# Editing an antibody Fv against a Coprobacter T9SS type A sorting domain-containing protein

Target, possibly a single domain of the protein: MRIFSRDHRIVVIAENPVRLDIYNVDGKLVHSGQNIFGRNEVSVPTGNYVVKVTGENGKNFSLKITVS

Starting Fv (chains H: and L:, each numbered sequentially): VH: EVQLVESGAEVKKPGASVKVSCKASGYTFTKYDIHWVRQAPGQRLEWMGWIDPKSGEAKYSQKFQDRVTITRDTSASTAYMELSSLRSEDTAIYYCARDLSEDDDDDEHIFFGFFAYWGQGTLVTVSS VL: QSALTQPASVSGSPGQSITISCTGTSSDVGSMIFLSWFQQHPGKAPKLMLYDESERHSGVSSRFSGSKSGNTASLTISGLQAEDEADYYCSSFVSLDNWVFGGGTKLTVL

Folding the sequences together gives this model.
Amino acid sequence: MRIFSRDHRIVVIAENPVRLDIYNVDGKLVHSGQNIFGRNEVSVPTGNYVVKVTGENGKNFSLKITVS
Amino acid sequence: EVQLVESGAEVKKPGASVKVSCKASGYTFTKYDIHWVRQAPGQRLEWMGWIDPKSGEAKYSQKFQDRVTITRDTSASTAYMELSSLRSEDTAIYYCARDLSEDDDDDEHIFFGFFAYWGQGTLVTVSS
Amino acid sequence: QSALTQPASVSGSPGQSITISCTGTSSDVGSMIFLSWFQQHPGKAPKLMLYDESERHSGVSSRFSGSKSGNTASLTISGLQAEDEADYYCSSFVSLDNWVFGGGTKLTVL
């Protein structure tokens, strides 16, 4: 799995289906997607975000991404 | 082995400043944020701020933003927290902490905001 | 500011199960995300026990479990042992410039 920012977008490349939750600097959920697979792009304003990924087996992780 | 080693205890007078260091080892320093958390005697843990060591960007708790500066030296794998205009209520143990990481398959997963690795703590005593 | 409320103390006997609660107010909907539990022995740094409500940190005994229902999270310790006597803190992400900790719960093993 790869997660990065490009051109005011958060890009998620998932090899297996995942749930994707994105929180803004204020801790508000600004995007939520189920069954995310392959290349997915989410347009967001410039700023810092926290991305939470939940896999099929309930394994999850979170990372901070800066979008510029 | 991830390790965070903080500088030694400090005794300061009111109005002074203190700078606590946090030397990291056992991982790539620029990959993970460093958070600073303090604990006054008999009190709860209190989050102060974080730094992104790659960019040098820092964020601060509203309570401390006027008096705290968090910096790093990437060549030394060291983060710093400086608290100015010290008062007696700033007497506390100051911790640095790093986010959780776990290996899964061939990837290392970061868990932002989950303070898994802690320094031993630095006691700062502010007395007149 | 958002607050996380914990009981001041809880006690149990060796071999029993105990539960420590952590409650946020309704205004703290965001303060209950990325919920973590820490154990702290006297003179020691906090130790991460559970993250994201119920996930055990590596090396943490399966005697420790977590759950959340509404605005209340729970840490349950089964098969209570003397070394479990410590202070326990919950924490939550509120925003990128605000993490909060509960007031802590002293666990006494009788």

All structures and binding outcomes here are computed predictions, and none has been measured.

## Trial 1: H:F112→W

H:F112→W presumably makes the Fv a better binder than the starting design, the first reference. In CDR-H3, both rings lie against target V50, L63 and K64, and both residues hydrogen-bond with target S62. The larger indole may fill this site more fully, and H:I110 now touches target L63. The variant becomes the reference.

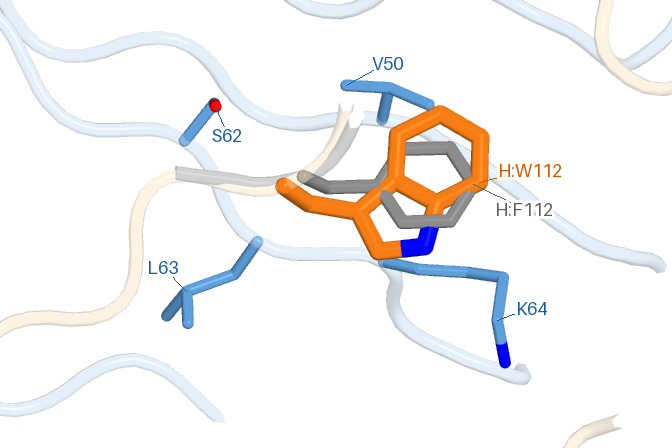
H:F112→W beside target V50, S62, L63 and K64, with the old side chain gray, the new one orange and the target blue. Only one of the repeated predictions is pictured each time, with dashes for its possible hydrogen bonds; the description keeps to bonds found in a majority of the models.

## Trial 2: H:D33→S/L:F34→Y

The predicted effect of H:D33→S/L:F34→Y is a large loss of affinity. In the reference, H:D33 (CDR-H1) forms a salt bridge with target K64, while L:F34 (CDR-L1) rests against target Y23, V50, K52 and S62. The variant has no reliable pose, so the lost charge and added hydroxyl cannot be judged separately. Neither is kept.

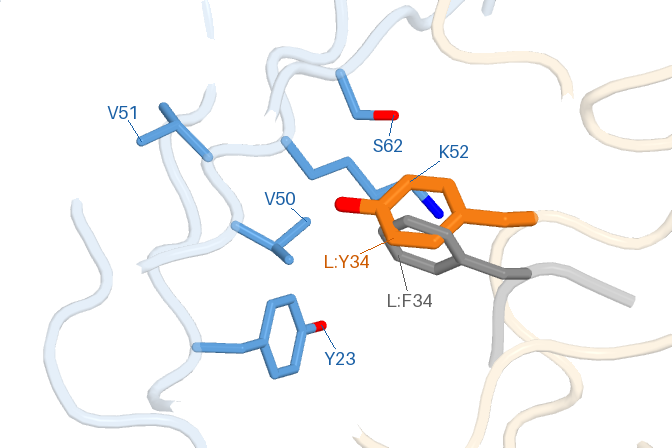
L:F34→Y with target Y23, V50, V51, K52 and S62.

## Trial 3: L:E55→F

With L:E55→F, predicted association is favored over the reference. The CDR-L2 glutamate only grazes target G58, whereas phenylalanine settles against it. Glycine leaves its backbone exposed, which probably suits a flat ring better than a carboxylate. The edit is carried forward.

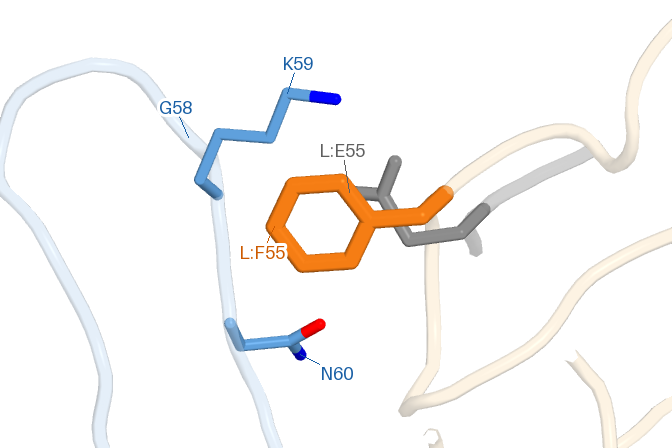
L:E55→F with target G58, K59 and N60.

## Trial 4: H:W112→D

The modelled interface with H:W112→D is far worse than the reference's. Aspartate holds none of tryptophan's contacts, probably because a short, charged group cannot cover target V50 and L63. H:F111 takes over the backbone bond to target S62 and the packing on L63 and K64, but H:E102, H:H109 and H:I110 lose their links to target K59, F61 and S62, respectively. Tryptophan stays.

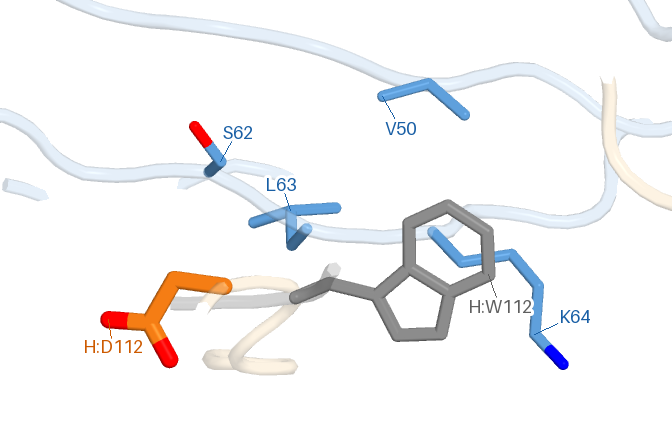
H:W112→D with target V50, S62, L63 and K64.

## Trial 5: H:W112→H/L:D52→S

H:W112→H/L:D52→S presumably leaves binding far inferior to the reference. Histidine is smaller and more polar than tryptophan. Serine removes the CDR-L2 carboxylate that pairs with target K52 and hydrogen-bonds to N60. No dependable pose emerges, and either edit could be responsible. Both are dropped.

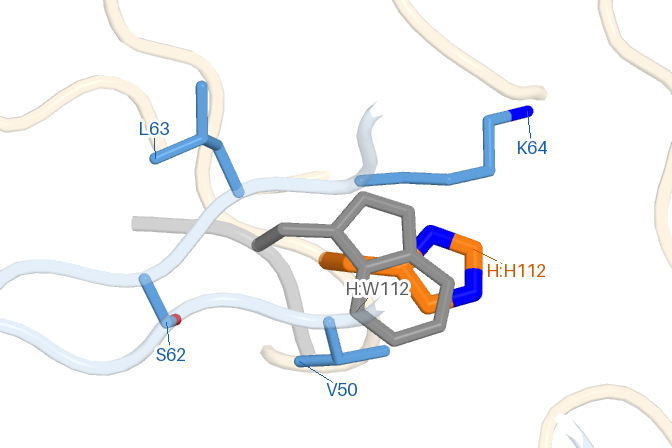
H:W112→H with target V50, S62, L63 and K64.

## Trial 6: H:W112→F

H:W112→F is predicted to reduce affinity. Phenylalanine touches the same target residues and keeps the hydrogen bonds to target S62, so contacts alone do not explain the drop. The result agrees with trial 1, suggesting that ring size matters. The reference stands.

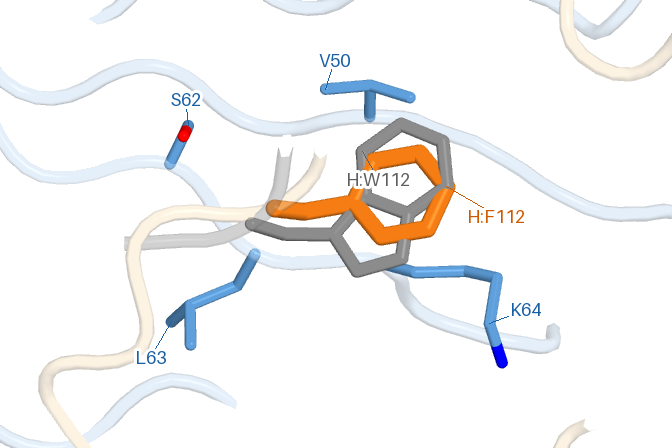
H:W112→F with target V50, S62, L63 and K64.

## Trial 7: L:Y51→V/L:F93→R

For L:Y51→V/L:F93→R, computed association is strongly disfavored relative to the reference. Framework residue L:Y51 has no persistent target contact, though it may support nearby loops. L:F93, in CDR-L3, lies against target G27. Shrinking one or charging the other could disturb the site, but the variant's pose is too uncertain to say. Neither edit is retained.

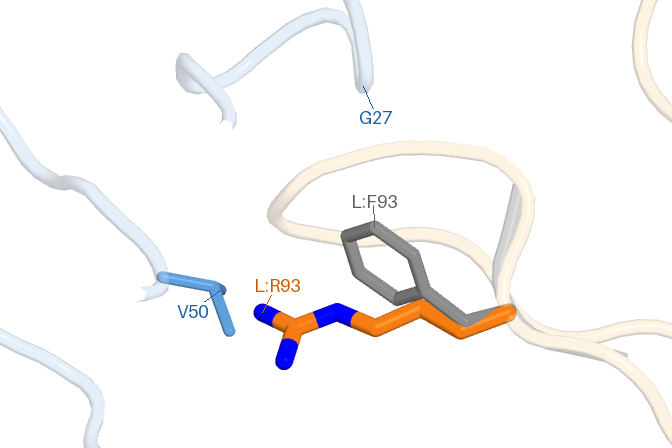
L:F93→R laid onto the earlier design's pose, with target G27 and V50.

## Trial 8: H:F111→L/L:F93→L

The modelled interface with H:F111→L/L:F93→L is about as good as the reference's. H:L111 still lies against target N60 and F61, while L:L93 loses target G27. L:D52 gains packing on target K52 but loses its hydrogen bond to N60. The salt bridge from H:E102 to target K59 and the contact from L:F34 to target S62 also disappear. These changes seem tolerable together, but the reference is unchanged.

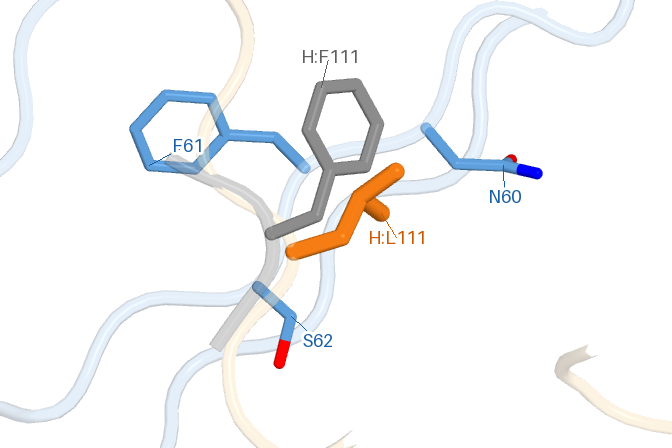
H:F111→L with target N60, F61 and S62.

## Trial 9: L:I33→L/L:F55→P

L:I33→L/L:F55→P presumably leaves binding on par with the reference. Leucine preserves the CDR-L1 contact with target Y23. Proline gives up target G58, L:D52 stops packing against target N60, and H:E102 loses its salt bridge. The contacts do not explain why these losses cost so little. The pair is not adopted.

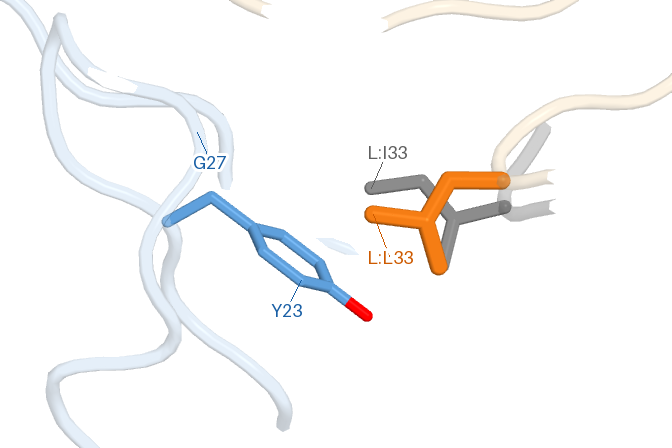
L:I33→L with target Y23 and G27.

## Trial 10: H:D33→S

H:D33→S is predicted to reduce affinity sharply. Serine cannot replace the salt bridge to target K64, and no reliable pose remains, suggesting that this charge pair anchors the complex. This edit could alone account for trial 2, leaving the effect of L:F34→Y unknown. Aspartate stays.

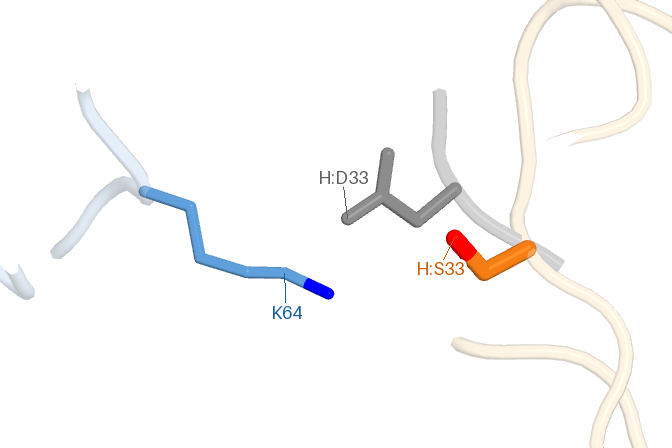
H:D33→S with target K64.

## Trial 11: H:A58→T/L:L96→M

With H:A58→T/L:L96→M, predicted association is favored over the reference. Neither residue at H:58, in CDR-H2, steadily touches the target. In CDR-L3, methionine keeps leucine's backbone bond to target V25 and its packing against V25, N48, V50 and K64, and adds Y49. Its longer, flexible chain may fit better, though neither edit is tested alone. Both enter the reference.

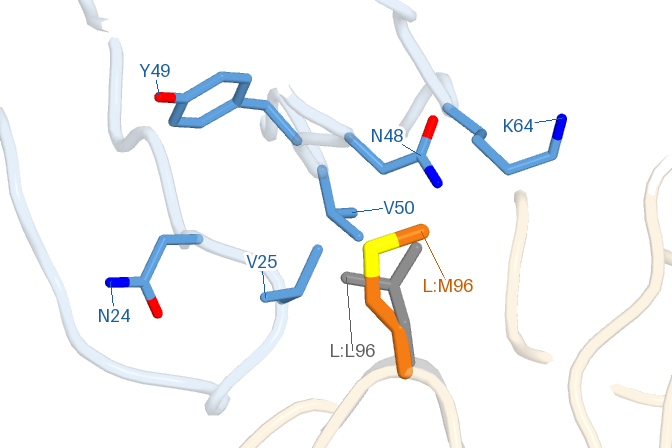
L:L96→M with target N24, V25, N48, Y49, V50 and K64.

## Trial 12: H:F111→N/L:S31→R

The modelled interface with H:F111→N/L:S31→R is better than the reference's. Where phenylalanine only packed against target N60 and F61, asparagine hydrogen-bonds to the backbone of N60 and S62 while still touching F61. In CDR-L1, arginine reaches the backbone of target G27, where serine had no lasting contact. Either edit may help by satisfying exposed backbone groups. Both are kept.

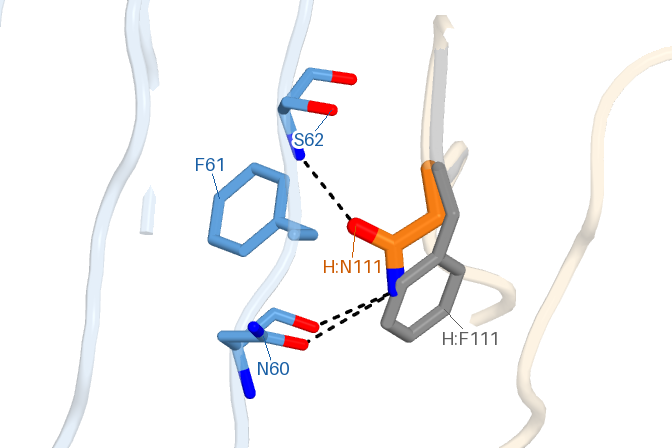
H:F111→N with target N60, F61 and S62.

## Trial 13: H:D107→P/H:E108→Y/H:H109→S/H:I110→T

H:D107→P/H:E108→Y/H:H109→S/H:I110→T presumably makes the binder superior to the reference. The two CDR-H3 acids had no stable target contact. Now H:Y108 spreads across target M1, R2, I3, F61 and L63 and hydrogen-bonds to the I3 backbone, while H:P107 brushes L63. H:S109 only grazes target F61, which histidine packed against. H:T110 keeps the backbone bond to target S62 but gives up L63.

Elsewhere, H:E102 regains target K59, while H:N111 and L:F34 lose S62. Tyrosine's broad, largely nonpolar patch is a plausible source of the gain, but the edits are not separated. All four are carried forward.

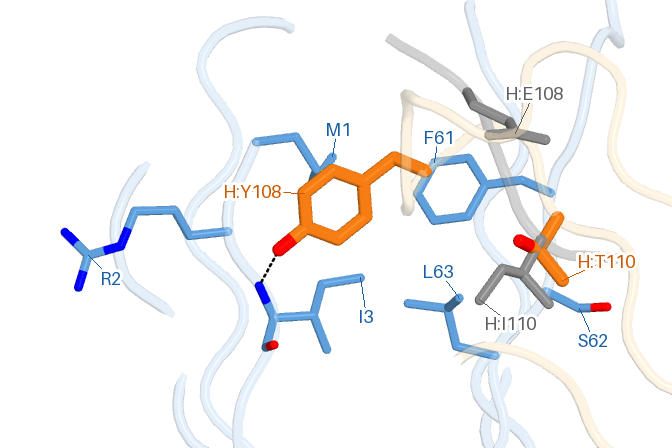
H:E108→Y and H:I110→T, the old binder laid onto the new pose, with target M1, R2, I3, F61, S62 and L63.

## Trial 14: H:Y108→R/H:N111→R

H:Y108→R/H:N111→R is predicted to reduce affinity. H:R108 keeps only target M1 and F61, losing R2, L63 and both interactions with I3. H:R111 retains the bond to the target N60 backbone but loses F61, while H:T110 picks up L63. Reduced packing or added positive charge near a basic surface may be responsible, through either edit. Both are discarded.

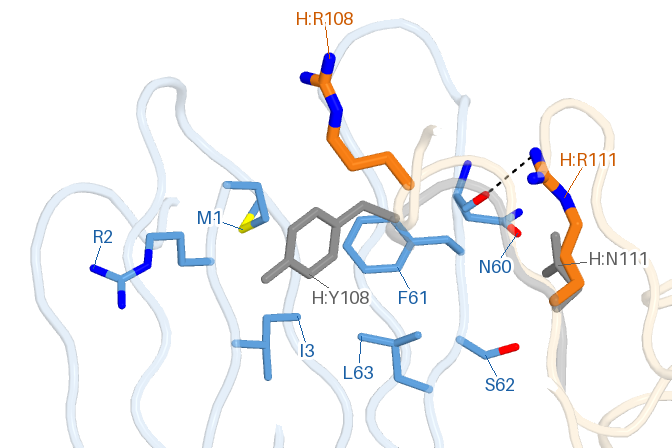
H:Y108→R/H:N111→R with target M1, R2, I3, N60, F61, S62 and L63.

## Trial 15: L:F93→V

For L:F93→V, computed association is disfavored relative to the reference. Valine loses target G27, L:F34 loses target K52, and H:E102 loses target K59. The leucine variant in trial 8 also lost G27 and K59 without a net penalty, so those losses are an incomplete explanation. Short, branched valine may support neighboring residues less well. Phenylalanine stays.

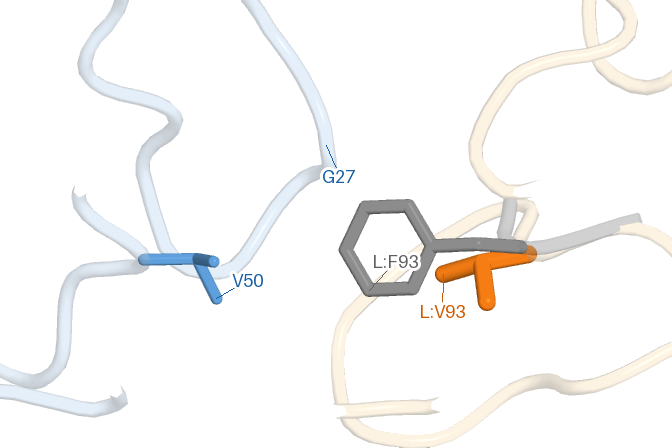
L:F93→V with target G27 and V50.

## The resulting design

The best design comes from trial 13 and is predicted to bind far better than the start. It carries H:A58→T/H:D107→P/H:E108→Y/H:H109→S/H:I110→T/H:F111→N/H:F112→W and L:S31→R/L:E55→F/L:L96→M.

Final sequence: VH: EVQLVESGAEVKKPGASVKVSCKASGYTFTKYDIHWVRQAPGQRLEWMGWIDPKSGETKYSQKFQDRVTITRDTSASTAYMELSSLRSEDTAIYYCARDLSEDDDDPYSTNWGFFAYWGQGTLVTVSS VL: QSALTQPASVSGSPGQSITISCTGTSSDVGRMIFLSWFQQHPGKAPKLMLYDESFRHSGVSSRFSGSKSGNTASLTISGLQAEDEADYYCSSFVSMDNWVFGGGTKLTVL

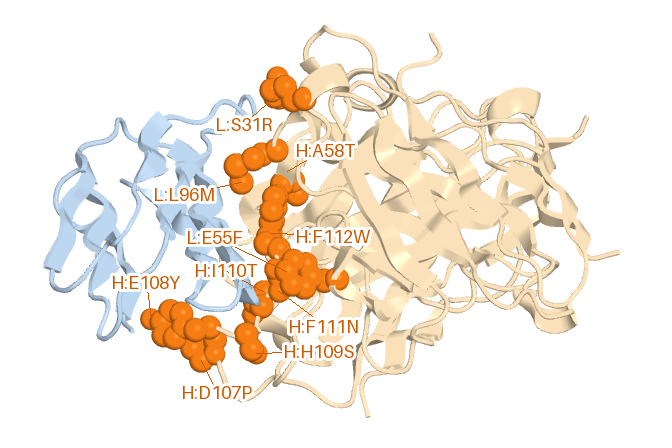
The whole final complex, with the target pale blue, the binder pale orange and side chains that differ from the start as orange spheres.

## What this target wants

The predictions favor acids facing the target's lysines. H:D33, supported by H:D52, pairs with target K64, and L:D52 pairs with target K52. The bridge from H:E102 to target K59 appears more dispensable.

They also favor aromatic packing, most clearly tryptophan at H:112 over target V50, L63 and K64. L:F55 covers target G58, L:F93 meets G27 and L:F34 spans Y23, V50 and K52. With evidence only from combined edits, H:Y108 suits the patch around target I3, F61 and L63, and L:M96 suits V25 and N48 to V50.

Hydrogen bonds to the target backbone complete the modelled interface. The main chains of H:110 and H:112 bind target S62, and that of L:96 binds V25. The polar side chains of H:N111 and L:R31 reach target N60 and G27.

The predictions argue against removing the charge at H:33, placing a smaller or acidic residue at H:112, putting valine at L:93, or introducing arginines at H:108 and H:111 together.